# Reshaping a nanobody against a Streptomyces DUF3710 protein

The target is a DUF3710 domain-containing protein from Streptomyces, or possibly one domain of it: MVSLVDLGGLLVPTGPGVKMELMTSRDGSLAAVTVIRGRTAIQLQAFRVLPDTSWATVREQLARSIRRHGGSVEERVGRAGAELQAVVRIQGPPGKDRQTVRVLGSDGPGRLLRGFVTGVGAAPDSEEEWPYDTFQGTVVRTSSAPRRTDTLIVLRPPQQGA

The starting nanobody: QVQLVESGGGSVQAGGSLRLSCAASGYTDSIAQMAWFRQAPGKGDERVAVINTKYGRTNYADSVKGRFTISQDNAKNTVYLQMNSLKPEDTALYYCASKEVDPDNGPEINWGQGTQVTVSS

The site spans target strands carrying E21, M23, Q43, R114 and F116, a helix bearing L62, S65 and I66, and loops around R26 and Q91. The nanobody's first two binding loops, CDR1 and CDR2, lie mainly along target residues 21 to 30. CDR3 reaches across the strands to the helix, while the framework meets target Q91 and K96. Numbering runs sequentially along each chain and follows no antibody scheme.

All structures and effects on binding described here are computed, not measured. Each round adds mutations to the reference, the best nanobody so far.

## The M23 strand and its surroundings

Round 1 combines K54Q with P107L and gives a poorer predicted binder than the start. In the reference, K54 rests against target T24 and G28 and hydrogen-bonds to the G28 backbone, while P107 sits on target Q43 and F116. The mutant cannot be placed reliably on the target, so the fate of these contacts is unknown.

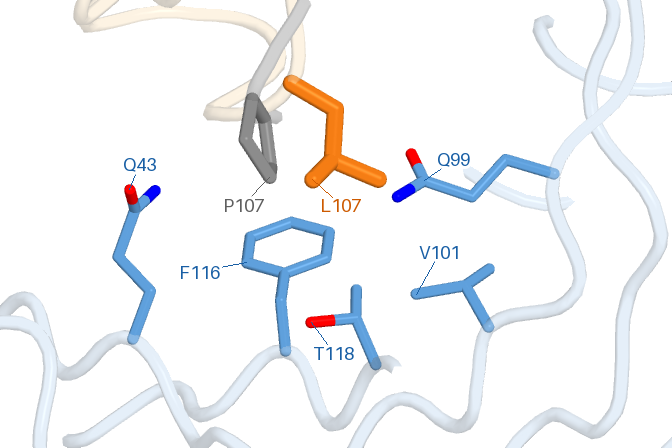
P107L near target Q43 and F116, with the old side chain in gray, the new one in orange and target residues in blue. Only one of the repeated predictions is pictured each time, with dashes for its possible hydrogen bonds; only those that persist from model to model count as bonds in the text.

In round 2, K99G and I109L also make a poorer predicted binder. K99 normally leans on target M23, and I109 grazes target I90, Q91 and Q99. Glycine removes a side chain and may loosen CDR3, but there is no dependable model of the complex to check this against.

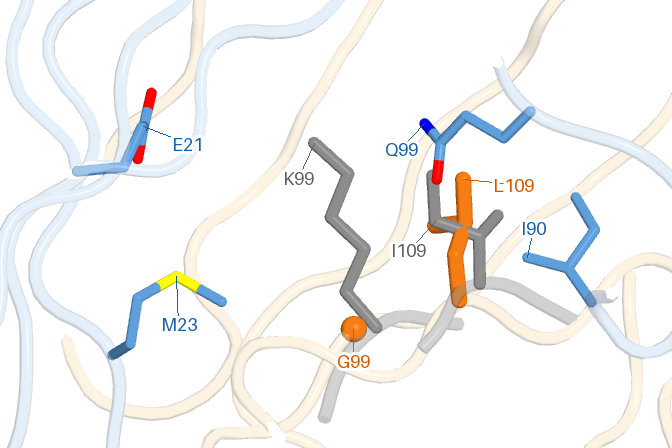
K99G and I109L with target E21, M23, I90 and Q99.

Q33W, V101Q and P107L arrive in round 3, and the result is a poorer predicted binder. The original Q33 hydrogen-bonds to target E21 and joins binder V101 in covering target M23. Tryptophan could crowd this spot, although the mutant's position is too uncertain to tell.

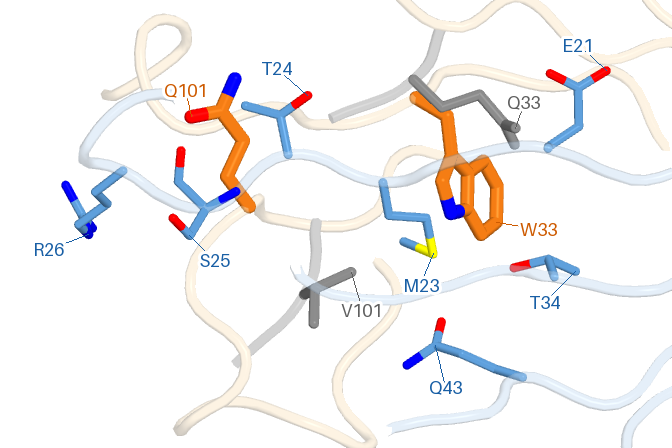
Q33W and V101Q around target E21, M23 and T24.

Round 4 introduces Q33N and K99H, producing a far better predicted binder that becomes the reference. Both new residues stay against target M23. Position 33, now a carbon shorter, trades its hydrogen bond with target E21 for one with the T24 backbone. Elsewhere, binder N52 gains a hydrogen bond to target T24, the binder's G44 backbone bonds to target R39, and binder R57 settles on target L22, though binder A32 leaves M23. The shorter side chains may let the nanobody seat more snugly, but neither can be credited alone.

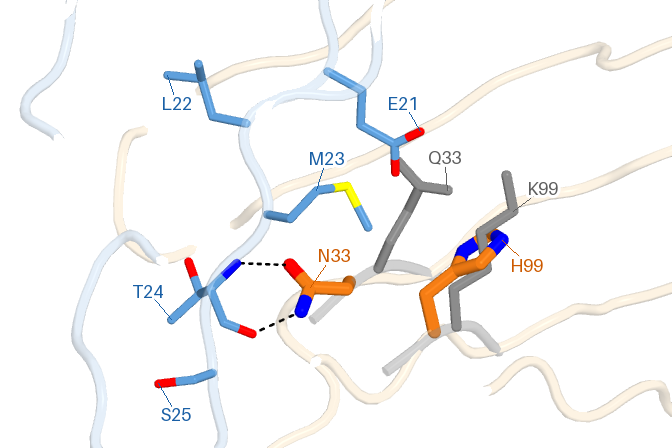
Q33N and K99H beside target residues E21 to S25.

## The binding loops, from R26 to F116

With E100R, V101A and G106R, round 5 is about as good a predicted binder as the reference, which stays. R100 brings a positive charge close to target R26, normally an unfavorable pairing, but binder E108 forms a salt bridge with that arginine. A101 still touches target M23 and adds A31. Where G106 only brushes the target, R106 hydrogen-bonds to S65 and lies against I66 on its helix. Gains and costs may cancel.

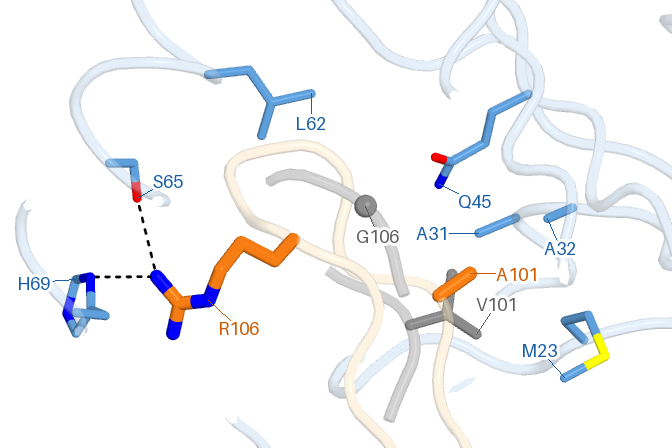
V101A and G106R with target M23, A31, L62 and S65.

Round 6 tries D29S, N33A and I109F, a far poorer predicted binder. In the reference, D29 has no lasting contact, N33 bonds to the target's T24 backbone, and I109 rests on target I90. Alanine cannot make that side-chain hydrogen bond, a possible cost, but no trustworthy arrangement of the complex emerges.

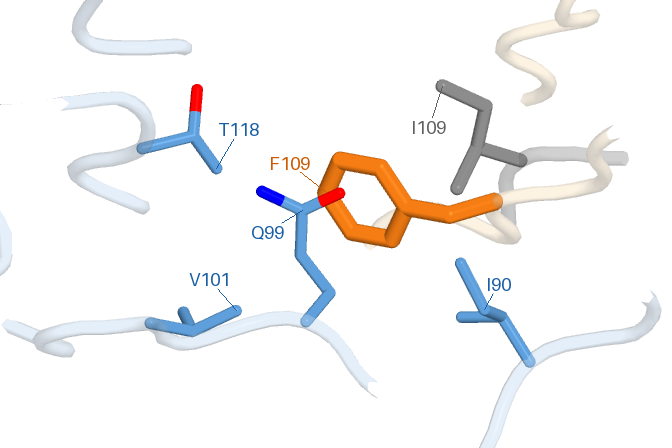
I109F among target I90, Q99, V101 and T118.

The Y55F and V101K pair of round 7 is a much poorer predicted binder. Y55 spans target L30 and P157, whereas phenylalanine keeps only L30. Lysine at 101 gives up valine's contact with target M23 and merely skims S25. A long, charged side chain is probably a poor partner for that nonpolar methionine.

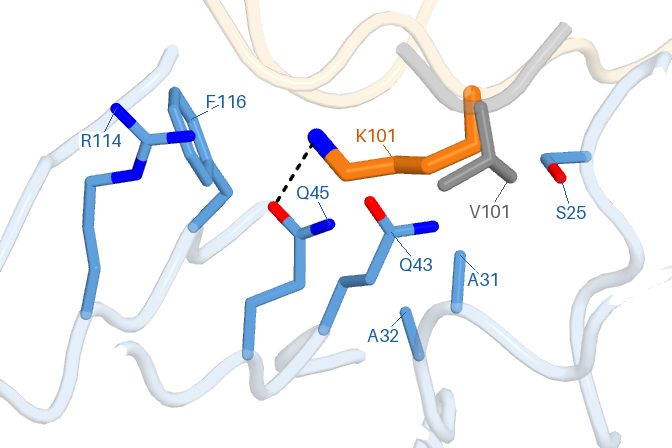
V101K near target S25, A31, Q43 and Q45.

Round 8 brings N33S, G106Y and P107W, and the design is a far poorer predicted binder. It alters the residue bonded to the target's T24 backbone and puts neighboring large rings where glycine and proline face target F116. Crowding is plausible, but without a reliable structure no single mutation can be blamed.

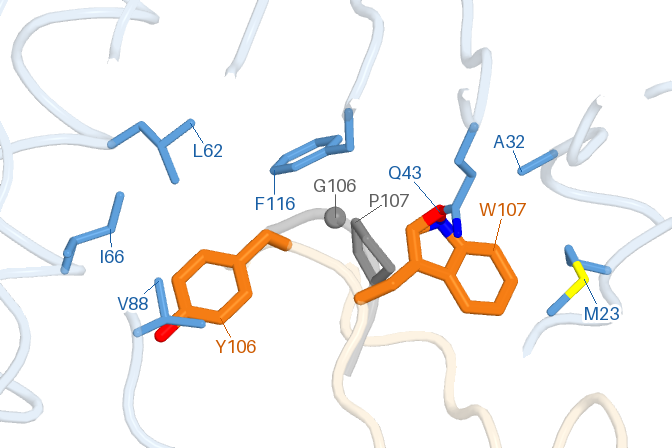
G106Y and P107W with target Q43, L62, I66, V88 and F116.

In round 9, A32S and P103E yield a better predicted binder, and both are carried forward. Serine preserves alanine's contact with target T24 and adds a hydrogen bond to its backbone, at little cost in bulk. P103 only grazes target Q45, F47 and R114, whereas E103 lies against target L152 and bonds to R114 through its own backbone. No salt bridge appears, so any benefit at 103 may come from packing or backbone freedom more than from charge.

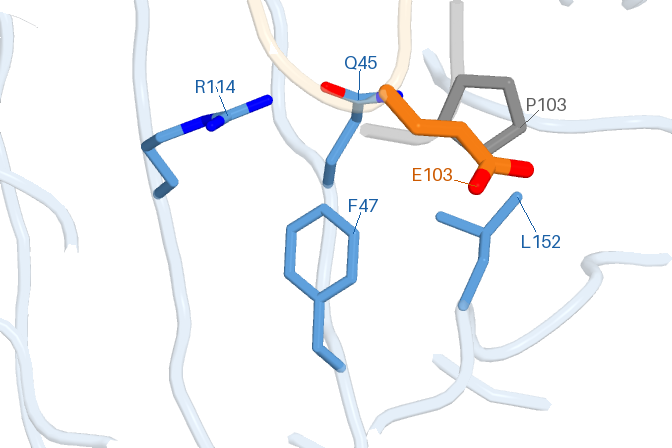
P103E with target Q45, F47, R114 and L152.

## CDR2 and the helix-facing end of CDR3

Y27V and K54G make round 10 a far poorer predicted binder. Y27 hydrogen-bonds to target R26, and K54 lies along target R26 and G28. Neither replacement keeps a steady contact, and binder I109 also slips off target I90. Letting go of the R26 loop may account for the decline.

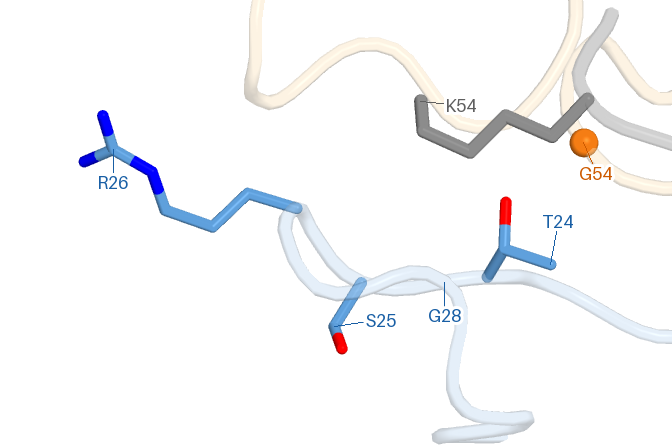
K54G beside target T24, S25, R26 and G28.

Round 11 combines N52M, Y55L and G106Y into a better predicted binder, the new reference. M52 exchanges asparagine's hydrogen bonds to target L22 and T24 for packing against E21 and L22. L55 loses tyrosine's bond to the target's G28 backbone but keeps T24 and L30 and adds L22. Y106 fills a hydrophobic patch of target L62, I66, V88 and F116 that glycine hardly reaches. Binder N33 also bonds to target E21, and the binder's D102 backbone to target Q45.

Burying more nonpolar surface probably helps, though the credit cannot be divided. G106Y also appears in round 8, a reminder that a losing combination does not condemn each member.

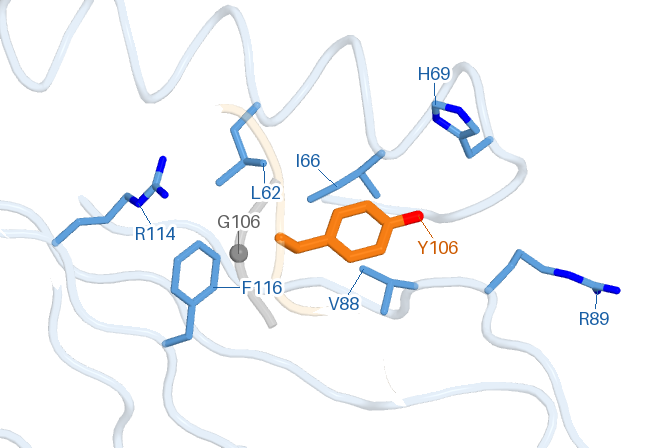
G106Y with target L62, I66, V88 and F116.

For round 12, L55H and R57P give a much poorer predicted binder. Histidine loses leucine's hold on target L22, T24 and L30, and proline drops arginine's faint contact with target L22 and P157. Binder S32 also stops packing against target T24. Histidine may be too polar for this leucine-rich surface, and proline may distort CDR2.

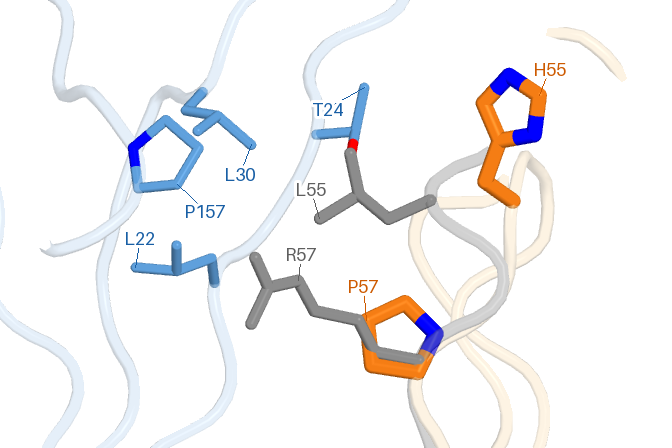
L55H and R57P near target L22, T24, L30 and P157.

Round 13, with I31W, N105S and Y106Q, is a far poorer predicted binder. Position 31 scarcely meets target T24 in either form. The shorter S105 loses asparagine's hydrogen bond to target S65, and Q106 only skims the patch that tyrosine covers. A looser fit against the helix is a likely contributor, alongside lost contacts at target E21, T24 and R26.

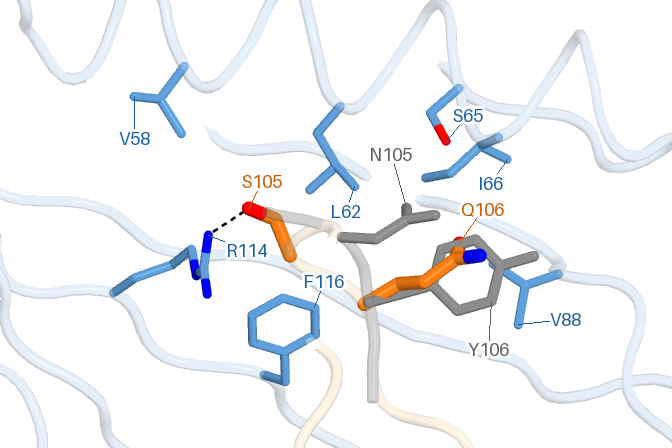
N105S and Y106Q with target L62, S65, I66 and F116.

## CDR3 across the strands and helix

In round 14, R57H and V101T produce a far poorer predicted binder. H57 gives up an already marginal contact. T101 bonds to the target's T24 backbone in place of valine's packing on M23 and A31, and neighboring binder D102 loses its backbone hydrogen bonds to target Q45 and R114. Threonine is about valine's size, so its hydroxyl may be drawing the loop out of position.

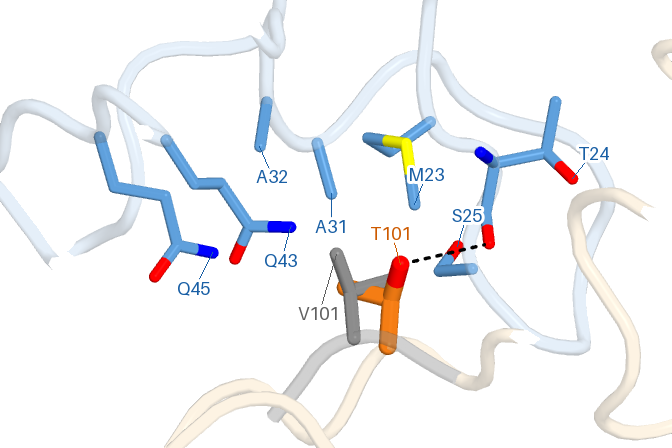
V101T among target M23, T24, A31 and Q45.

V50R, N105F and P107I follow in round 15, again a much poorer predicted binder. Where V50 simply touches target E21, R50 forms a salt bridge with it and bonds to the target's L22 backbone, but binder N33 loses its own E21 bond. F105 abandons target S65 for F47, V58 and R114. I107 keeps target F116 but loses Q43. The attractive new contacts apparently fail to repay those they displace.

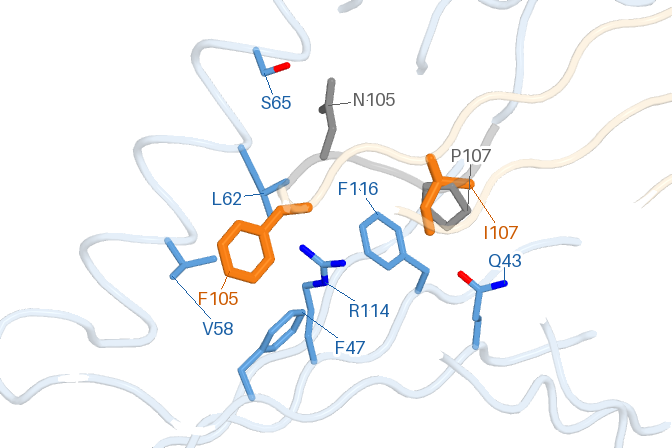
N105F and P107I with target Q43, F47, S65 and F116.

Round 16 tests N105D, E108I and I109F. It is neither a clearly better nor a clearly poorer predicted binder, so the reference stands. Aspartate, shaped much like asparagine, preserves the hydrogen bond to target S65. Position 108 has no steady partner before or after, and phenylalanine takes over isoleucine's contact with target I90.

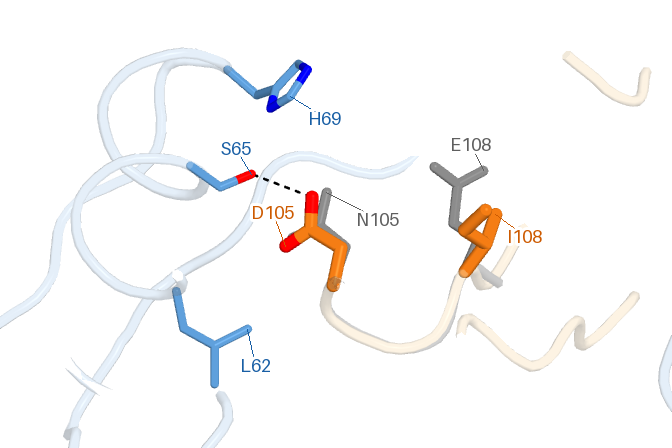
N105D and E108I with target L62, S65 and H69.

After D29P and Y106P, round 17 is a roughly equivalent predicted binder, and neither mutation is kept. Position 29 eases away from target R26. P106 loses tyrosine's contact with target V88 but still covers L62, I66 and F116, suggesting that this patch does not require an aromatic ring.

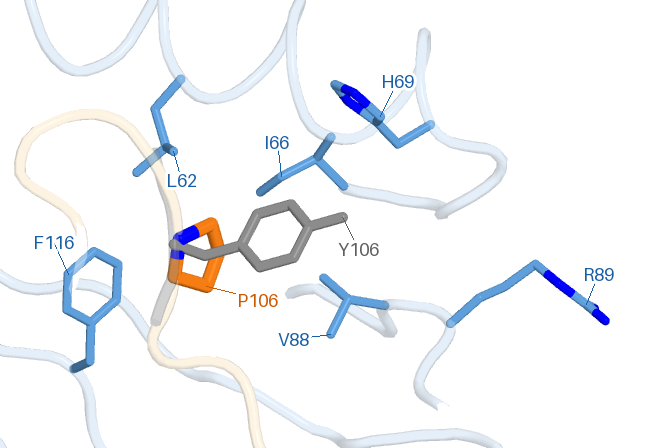
Y106P facing target L62, I66, V88 and F116.

Round 18 pairs R57W with V101Y and is a far poorer predicted binder. W57 lies against target L22, L30 and P157, where arginine makes little contact. Y101 keeps valine's partners, extends to target T24, A32, Q43 and Q45, and adds hydrogen bonds. CDR1 rearranges, with binder S32 losing its contact with target M23 and its bond to the T24 backbone while other bonds form. The contacts do not readily explain so large a decline.

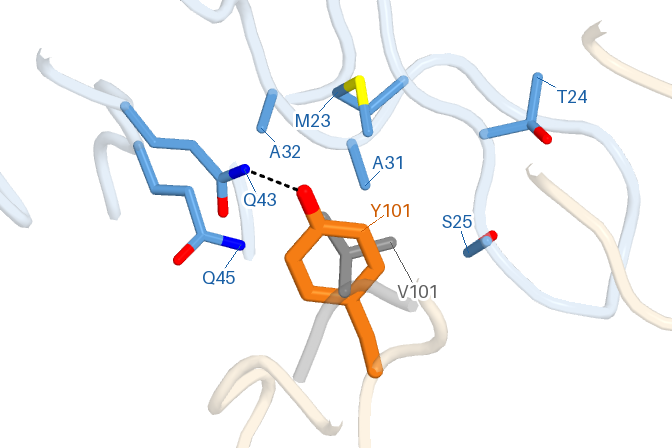
V101Y among target M23, T24, A31, A32, Q43 and Q45.

## The interface as a whole

The best design is the reference from round 11, a far better predicted binder than the start, with a confidently modelled interface. It carries A32S, Q33N, N52M, Y55L, K99H, P103E and G106Y.

Its sequence: QVQLVESGGGSVQAGGSLRLSCAASGYTDSISNMAWFRQAPGKGDERVAVIMTKLGRTNYADSVKGRFTISQDNAKNTVYLQMNSLKPEDTALYYCASHEVDEDNYPEINWGQGTQVTVSS

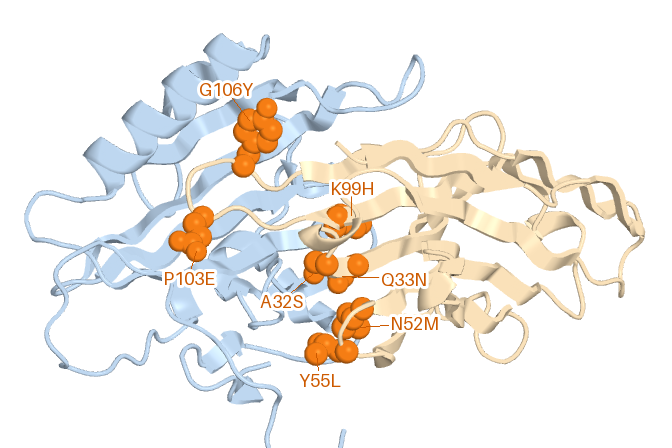
The whole complex, with the target in pale blue, the nanobody in pale orange and side chains that differ from the start as orange spheres.

Every round changes several residues, so preferences at single positions are inferences. Along target E21 to T24, the predictions favor compact polar side chains at binder 32 and 33, able to hydrogen-bond at close range, with H99 accompanying N33. Beside them, they favor nonpolar M52 and L55 over target L22, and a small nonpolar residue at binder 101 against target M23 and A31.

Toward the helix, the predictions favor asparagine or aspartate at binder 105 to bond with target S65, and tyrosine or proline at 106 to cover target L62, I66 and F116. Binder P107 rests on target Q43 and F116, while the backbone of binder 102 and 103 holds target R114. The unmutated framework supplies salt bridges from D45 to target K96 and from R47 to target E21.

The same predictions argue against large or polar residues at binder 101, against replacing P107, and against disturbing K54 or R57: every design with such a change is a poorer predicted binder. They favor covering this target's nonpolar patches while keeping the hydrogen bonds around T24 and S65, and added bulk or extra contacts alone are no guarantee of improvement.